Edits to a nanobody against a DUF1273 family protein

Target, a DUF1273 family protein from Eubacteriales: MKDMKTVCVTGPREIPKNKIEYVRQELQREIEQAIADGFTRFLSSMSNNVDLDFAAIVAKKKKQYPELYVEAVIPYSDRVKSKDKRFQELMPQCSGVKVISNERDRDCYFARNRYLVEKSERVIAVSDGKQKSDAAQTLRMAAAKGLELRIIDISDERIE

Starting nanobody, numbered sequentially along the chain: EVQLQASGGGLVQAGGSLRLSCAASGRTSSIAAMAWFRQAPGKEREFVTAIILILDITSYTDSVKGRFTISRDNAKNTVYLEMNSLKPEDTAVYYCATGTDKQNYRLGIESSYDYWGQGTQVTVSS

Predicted starting complex, target first:
């Protein structure tokens, strides 16, 4: 566990409908690159569609690369009982679960983002250009720690 | 083919302040990140600070945190380095650099930057 090259994902709550497929293609490309670069531990908060798409792609890649470790990073205990259909389908496919806090409070989300950055050497980030978001917070923390940043920019209208 | 011109260096007493500028020209739309590196006499060139143009995300080497601030103007072709509480150890030639990779950012790594300025001398007297 401690010796595994580790990458995490972050992204906005919502992806514009016309960019959903682009984001999925870019996540797959970045995951394939991480595997080629020797990464074996993949961290996802399992909260928004970017997180879930990331986990789903890695889970499929485990068929070819059995050593891959998908870790769900959950901000508080009761979150594991989420009724979200994709969450419930993907959680059994995760290799492990880290629960950050026993209680839902204001600090659990920041602590979740800190855990992602502290455990990782690389961050794959989908950015819509919004300055105040969990994704921007995670990127700023990662930059301050000197992590490699891989940014999928969806703020550029030319992508559409 | 980005051209970079660094300026603003000079001689200052310990505890003093300087503001460096780095103006970019040429194919500036390709710029993804801008950085400052420095090289003291007899030492290897080292990372000081960088800014990623997306979201203006910044990173600083530990020895300058709280004393140096990187920023850029609204035109996005010029970056500044505000240097406060200067120490003799800050004496160096300061180089600005730009990276053009809009997807992969390794801010403290020299090979991540494609274009380099000539440098500007900063001398801090005790």
């Amino acid at each position: 566990m401690k010796d595994m090259k580790t990458v995490c994902v972050t992204g906005p709550r919502e992806i514009p409908k016309n960019k959903i497929e682009y984001v999925r293609q870019e996540l797959q490309r970045e995951i394939e690159q991480a595997i080629a670069d020797g990464f074996t531990r993949f961290l996802s908060s399992m909260s928004n569609n970017v997180d879930l798409d990331f986990a789903a792609i890695v889970a499929k890649k485990k068929k070819q690369y059995p050593e891959l470790y998908v870790e769900a990073v959950i901000p508080y205990s009761d979150r594991v009982k989420s009724k979200d259909k994709r969450f419930q389908e993907l959680m059994p496919q995760c290799s492990g679960v880290k629960v950050i806090s026993n209680e839902r409070d204001r600090d659990c989300y920041f602590a979740r983002n800190r855990y992602l950055v502290e455990k990782s050497e690389r961050v794959i980030a989908v950015s819509d250009g919004k300055q105040k978001s969990d994704a921007a917070q995670t990127l700023r923390m990662a930059a301050a720690k000197g992590l490699e940043l891989r940014i999928i920019d969806i703020s550029d209208e030319r992508i559409e | 083919e980005v051209q970079l011109q660094a300026s603003g260096g000079g001689l200052v007493q310990a505890g003093g302040s300087l503001r460096l500028s780095c103006a970019a020209s040429g194919r500036t739309s390709s710029i993804a990140a801008m950085a400052w590196f420095r090289q003291a006499p007899g030492k290897e060139r080292e990372f000081v600070t960088a800014i990623i143009l997306i979201l203006d995300i910044t990173s600083y080497t530990d020895s300058v945190k709280g004393r140096f601030t990187i920023s850029r103007d609204n035109a996005k072709n010029t970056v500044y380095l505000e240097m406060n509480s200067l120490k003799p150890e800050d004496t160096a030639v300061y180089y600005c650099a730009t990276g053009t990779d809009k997807q992969n950012y390794r801010l403290g790594i020299e090979s991540s930057y494609d274009y380099w300025g000539q440098g500007t001398q900063v001398t801090v007297s005790s």

All structures and outcomes here are computed predictions, and no affinity has been measured.

1. T58->L + Y105->F scores far below the starting sequence. In the parent sequence, T58 of CDR2 only grazes target A143, while Y105 of CDR3 forms a backbone-to-backbone hydrogen bond with target L149 and rests against L149 and I151. The variant has no reliable placement on the target, so there are no new contacts to compare. Phenylalanine keeps the ring but lacks the hydroxyl, and leucine is larger and less polar than threonine. Either edit, or both, could be responsible.

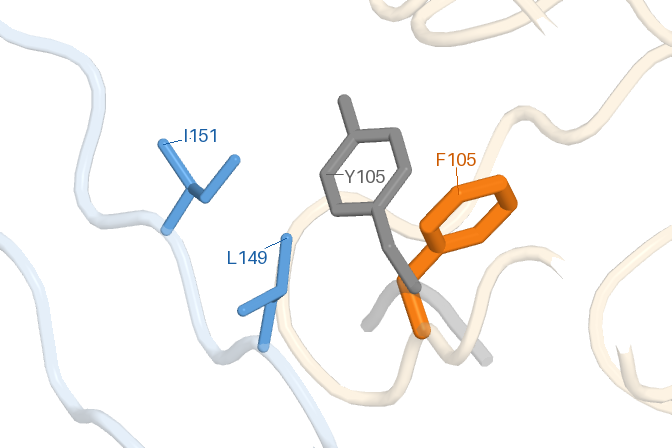
Y105->F beside target L149 and I151, with the old side chain in gray, the new one in orange and target residues in blue. In every panel, a dashed line is a polar contact in that particular model; the description keeps to bonds found in a majority of the models.

2. G108->H is predicted to be helpful. The CDR3 glycine makes no lasting contact with the target, whereas histidine lies against target G146, in a loop. Elsewhere, binder L55 loses its contact with target A136. Because G146 has no side chain, its backbone is open to a flat ring, and covering it plausibly accounts for the gain. H108 enters the parent sequence.

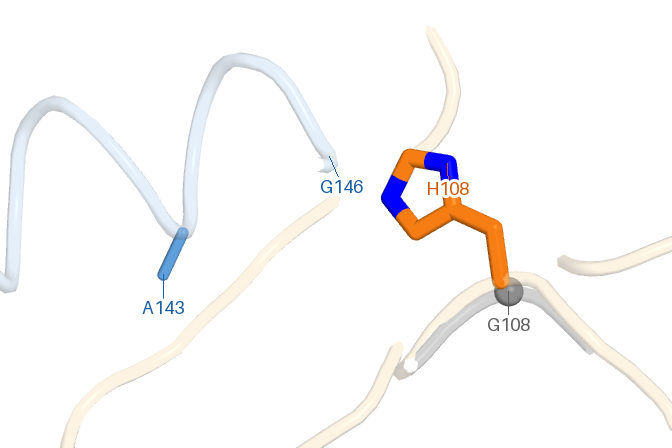
G108->H with target A143 and G146.

3. With S59->Y, the design falls far below the parent sequence. The CDR2 serine donates a hydrogen bond to the backbone of target A143, on a helix. Tyrosine gives up that bond and spreads over target A143, A144 and G146, and binder H108 loses its contact with G146. Binder L55 gains a contact with target A136 and a hydrogen bond to R140 through the backbone. The likely problem is that a large ring replaces a well-placed short hydroxyl and intrudes on surface the histidine already uses. S59 stays.

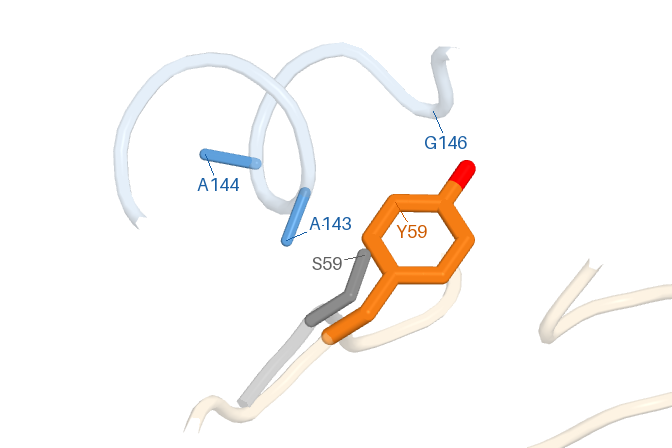
S59->Y with target A143, A144 and G146.

4. N104->T + S112->G scores above the parent sequence. Both positions are in CDR3. N104 touches and hydrogen bonds to target R150; threonine does the same and also reaches E148 on that strand. Position 112 stays clear of the target as either serine or glycine, and binder L107 gains a contact with target A143. Threonine favors extended backbones, which may suit a segment running along a target strand, while glycine could let the loop settle differently. Their contributions cannot be separated, and both edits are carried forward.

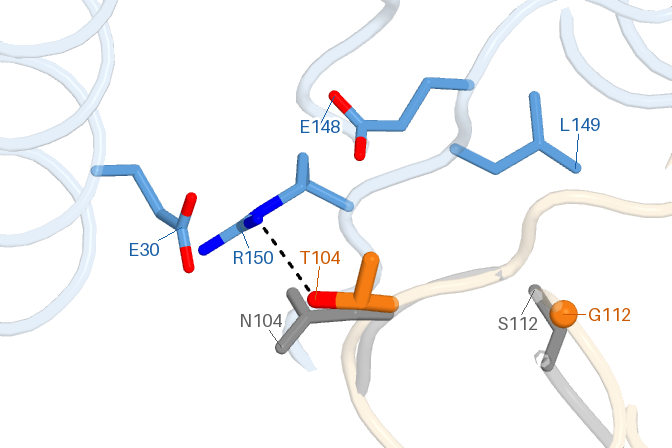
N104->T + S112->G, with target E30, E148, L149 and R150.

5. L55->A is predicted to be harmful. This CDR2 leucine lies against target G129 and Q131 and makes a hydrogen bond to Q131 through the backbone. Alanine retains the bond and the G129 contact but no longer packs against Q131. New contacts from binder I52 to target I151 and from binder I54 to target S127 do not make up the difference. A methyl group is probably too small to cover this stretch of the target, and the parent sequence keeps L55.

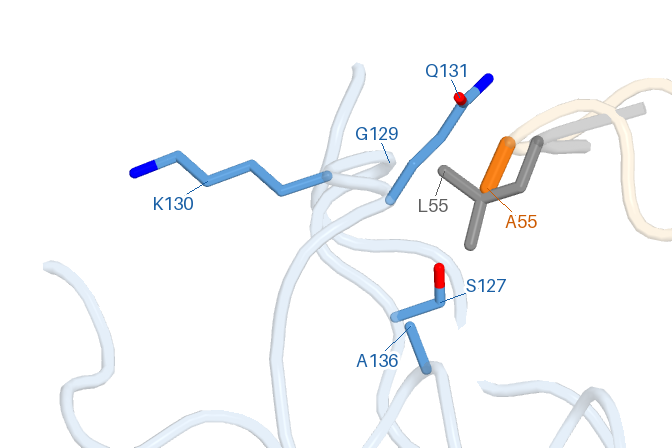
L55->A with target S127, G129, K130, Q131 and A136.

6. The L107->I variant scores well below the parent sequence, a large drop. Leucine and isoleucine at this CDR3 position both touch target A143, so the contacts do not explain the result. Isoleucine branches closer to the backbone, which might disturb the shape of the loop, but that is conjecture. The edit is dropped.

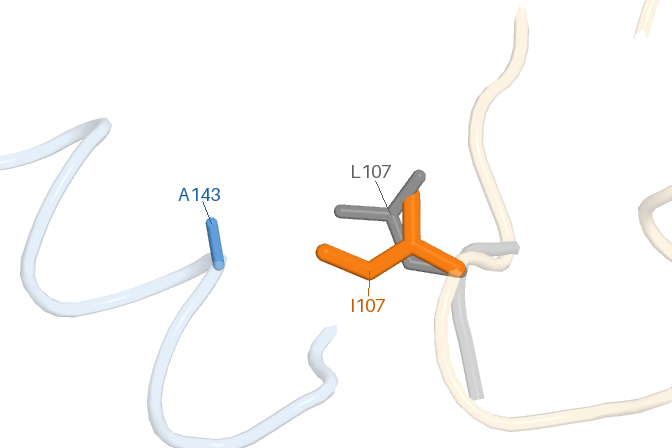
L107->I with target A143.

7. I52->Y is predicted to be very harmful. The CDR2 isoleucine only brushes target L149. Tyrosine reaches target S127, I151 and D153, hydrogen bonding to S127 and D153, and the nanobody shifts on the target. New hydrogen bonds link binder I54, L55 and T104 to target Q131, R140 and E26, respectively. However, binder S59 loses its bond to the A143 backbone, binder Q103 loses its backbone pairing with I151, and binder I54 leaves D153. Making room for the ring appears to cost interactions that matter more than the new ones. I52 is retained.

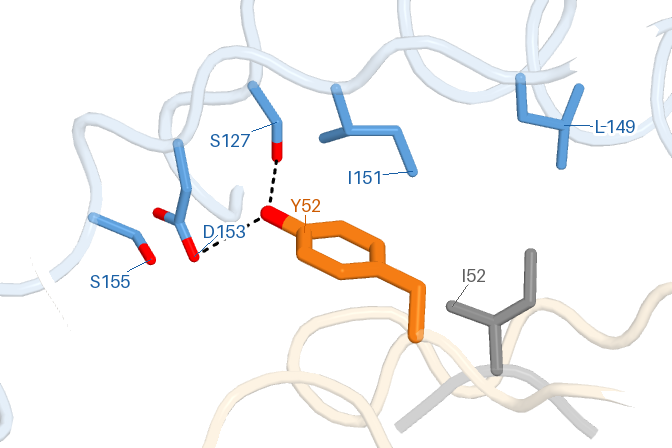
I52->Y with target S127, L149, I151, D153 and S155.

8. I57->L puts the design far below the parent sequence. In CDR2, I57 sits against L139 and R140 on a target helix. Leucine keeps those contacts and adds A143, but binder L107 loses its own contact with A143, and binder L55 no longer packs against target G129 and Q131. The two side chains have the same volume, so shape is the likely cause: moving the branch outward may unsettle the neighboring binder residues. The parent sequence is unchanged.

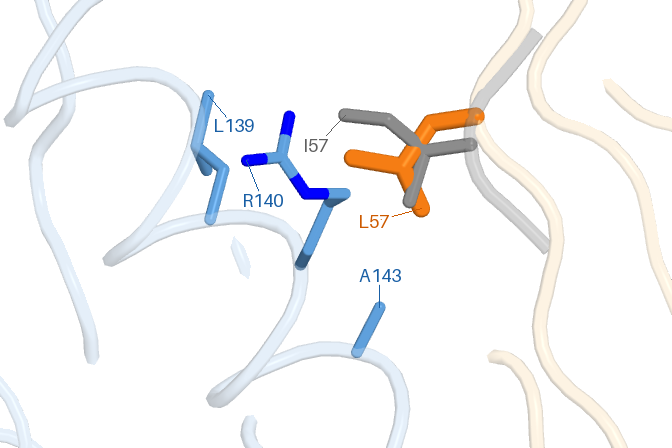
I57->L with target L139, R140 and A143.

9. For S59->W, the prediction is again a strongly harmful edit. Serine hydrogen bonds to the backbone of target A143, and with tryptophan in its place the model finds no dependable binding arrangement. Together with the tyrosine result, this suggests that there is little room for an aromatic ring against this part of the helix. Neither variant separates the cost of added bulk from that of losing the serine hydroxyl. S59 remains.

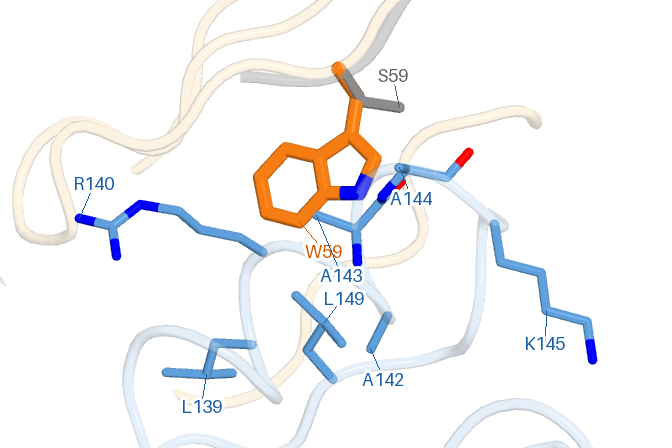
S59->W laid onto the pose of the parent sequence, with target L139, R140, A142, A143, A144, K145 and L149.

10. Q103->R scores above the parent sequence. The CDR3 glutamine hydrogen bonds to target E30 and pairs its backbone with that of target I151. Arginine preserves the pairing and forms salt bridges with E26 and E30, which lie a turn apart on a target helix. It also lies along target R150, I151 and I152 and adds a hydrogen bond to the I151 backbone. A long, positively charged side chain seems well suited to crossing the strand and reaching the acidic patch beyond. R103 joins the parent sequence.

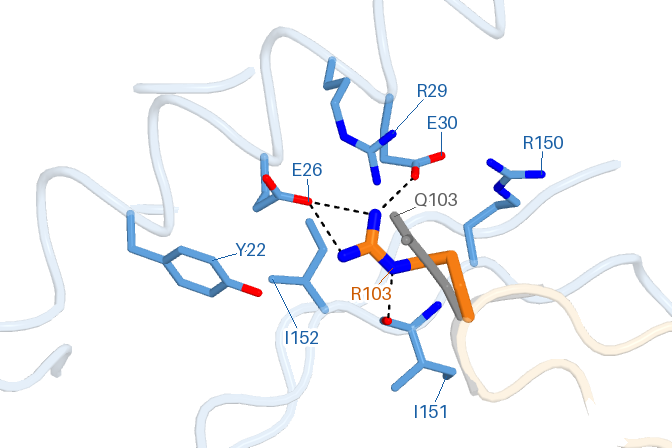
Q103->R with target Y22, E26, R29, E30, R150, I151 and I152.

11. L107->Y is predicted to do substantial harm. Leucine touches target A143, whereas tyrosine contacts A143, G146, L147 and L149 and hydrogen bonds to the backbone of A142, A143, G146 and L147. Binder I54 gains a contact with target I151 and binder L55 with A136, but binder H108 loses G146. The ring may crowd the end of the helix and displace the histidine, although the contacts alone do not account for so large a drop. Since isoleucine also fares badly, the position may depend on the particular shape of leucine, which is kept.

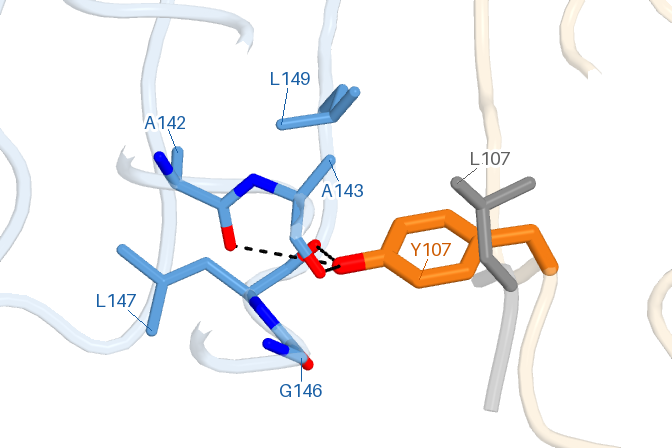
L107->Y with target A142, A143, G146, L147 and L149.

12. T104->I scores about level with the parent sequence. Isoleucine preserves the contacts with target E148 and R150 but cannot make threonine's hydrogen bond to R150. Binder I54 picks up target I151, while binder R103 loses its packing against R150 and I151 and its added bond to the I151 backbone. Threonine and isoleucine both branch next to the backbone, so that shape may matter more here than the hydroxyl. With no clear gain, T104 stays.

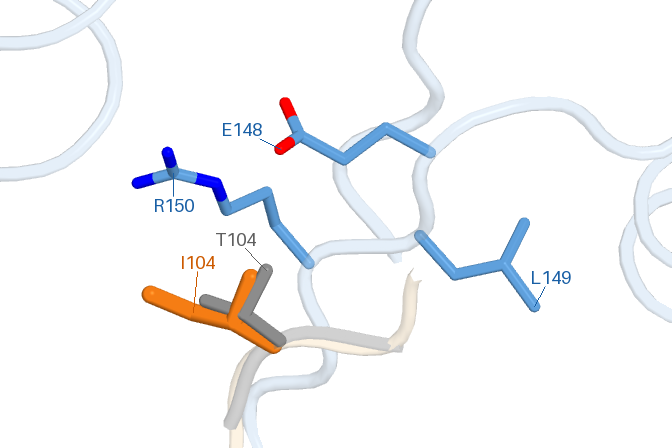
T104->I with target E148, L149 and R150.

13. Y105->D + R106->K scores far below the parent sequence. Before the edits, Y105 pairs with the backbone of target L149 and covers L149 and I151, while R106 forms a salt bridge with target E148 despite lying near the like-charged R150. Afterward, no trustworthy complex is predicted. Aspartate would put a charge against nonpolar side chains, and lysine keeps the positive charge but has less reach and fewer ways to hydrogen bond. The aspartate is the more drastic change, but neither edit is tested alone, and both are discarded.

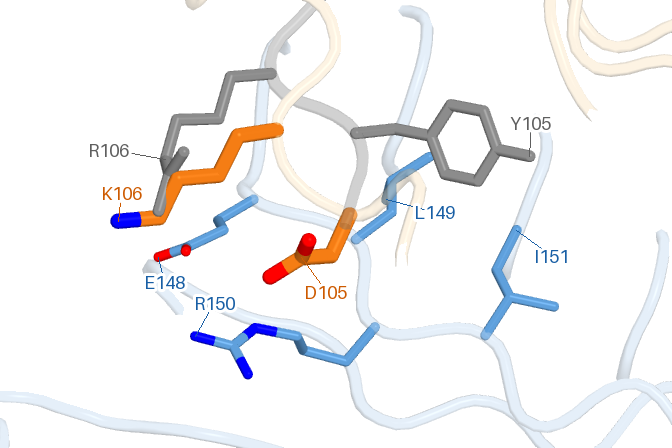
Y105->D + R106->K with target E148, L149, R150 and I151.

14. L55->I is predicted to be harmless, with no clear benefit. In the current parent sequence, L55 is only in light contact with target S127, Q131 and L139. Isoleucine rests against target G129 and hydrogen bonds to Q131 through the backbone, and binder I52 gains a contact with target I151. Set beside the earlier drop with alanine, this suggests that position 55 benefits from nonpolar bulk but is flexible about branching. L55 is retained.

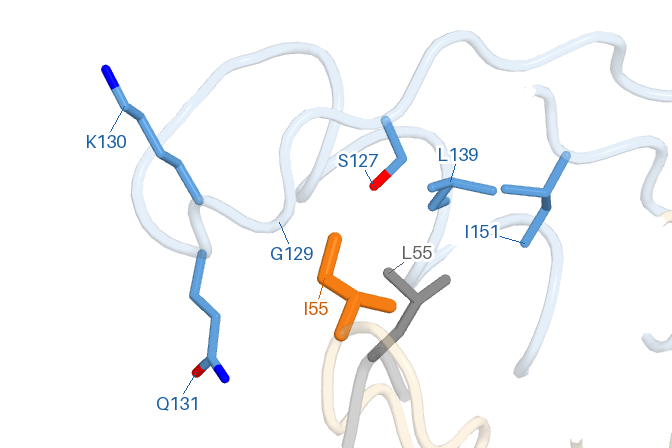
L55->I with target S127, G129, K130, Q131, L139 and I151.

15. I54->S + T100->V leaves the score roughly unchanged. I54 in CDR2 touches target D153, and the shorter serine makes no persistent contact. Position 100 in CDR3 is away from the target with either side chain. Binder R103 again loses its packing against target R150 and I151 and its added bond to the I151 backbone. The lost contacts may be minor, or the two edits may offset each other. Neither is carried forward.

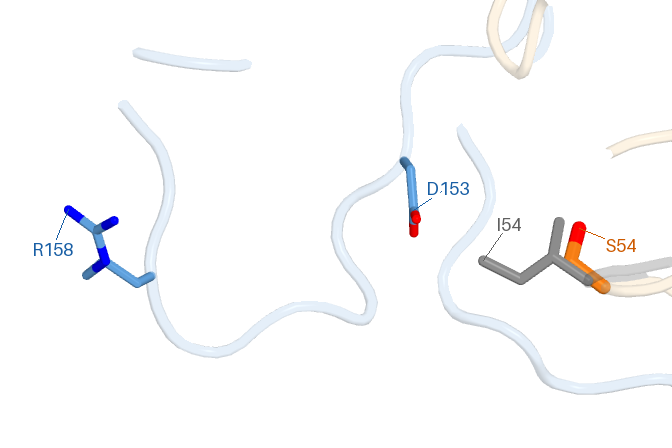
I54->S with target D153 and R158.

16. I54->S alone also scores about the same as the parent sequence. The contact with target D153 disappears, and binder R103 shows the same losses as in the preceding variant. A nonpolar side chain against a charged aspartate probably contributes little, and the comparison implies that T100->V has little effect either. These particular R103 contacts also appear dispensable, which points toward its salt bridges as the source of its advantage. The parent sequence keeps I54.

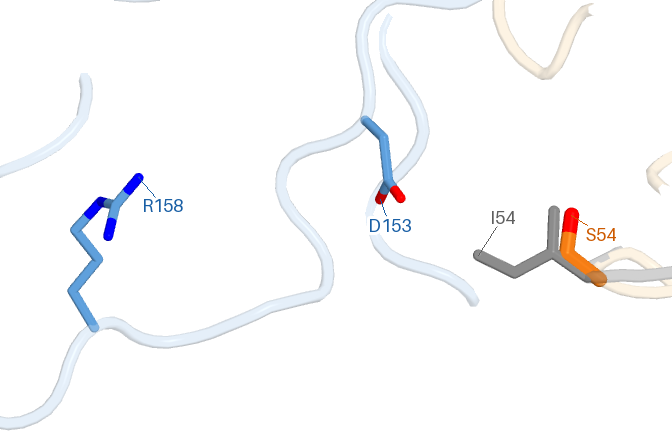
I54->S with target D153 and R158.

The best design overall carries Q103->R + N104->T + G108->H + S112->G. It scores far above the starting sequence, and its interface is predicted with confidence.

Final sequence: EVQLQASGGGLVQAGGSLRLSCAASGRTSSIAAMAWFRQAPGKEREFVTAIILILDITSYTDSVKGRFTISRDNAKNTVYLEMNSLKPEDTAVYYCATGTDKRTYRLHIESGYDYWGQGTQVTVSS

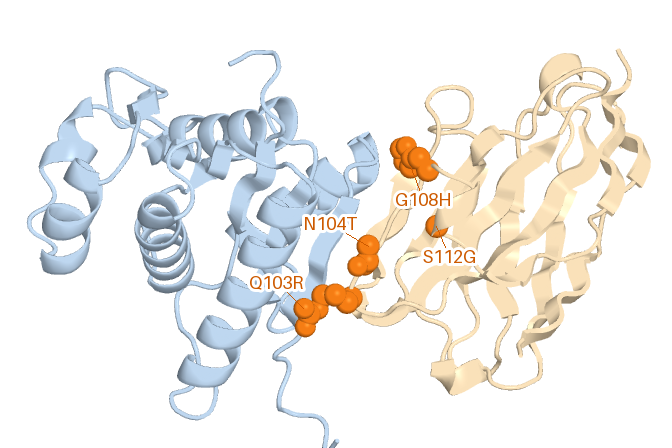
The whole final complex, with the target in pale blue, the binder in pale orange and the side chains that differ from the start as orange spheres.

The predictions favor a binder whose CDR3 runs along the target strand from E148 to I152, with backbone hydrogen bonds from position 103 to I151 and from position 105 to L149. They favor arginine at 103 to meet target E26 and E30, and accept threonine or isoleucine at 104. Binder Y105 covers target L149 and I151, and binder R106 pairs with target E148. Both are best retained, although the evidence comes only from double edits.

Around target L139 to G146, the predictions favor a close fit: binder I57 against L139 and R140, the small S59 bonded to the A143 backbone, L107 against A143, and H108 over G146, where in the final model it also bonds to the A143 backbone. Position 55 does better with leucine or isoleucine than with alanine, while 54 tolerates serine. The changes to avoid are aromatic rings at 52, 59 and 107, and swaps between leucine and isoleucine at 57 and 107. On this target, added contacts often come with a poorer prediction when they displace ones the binder already makes.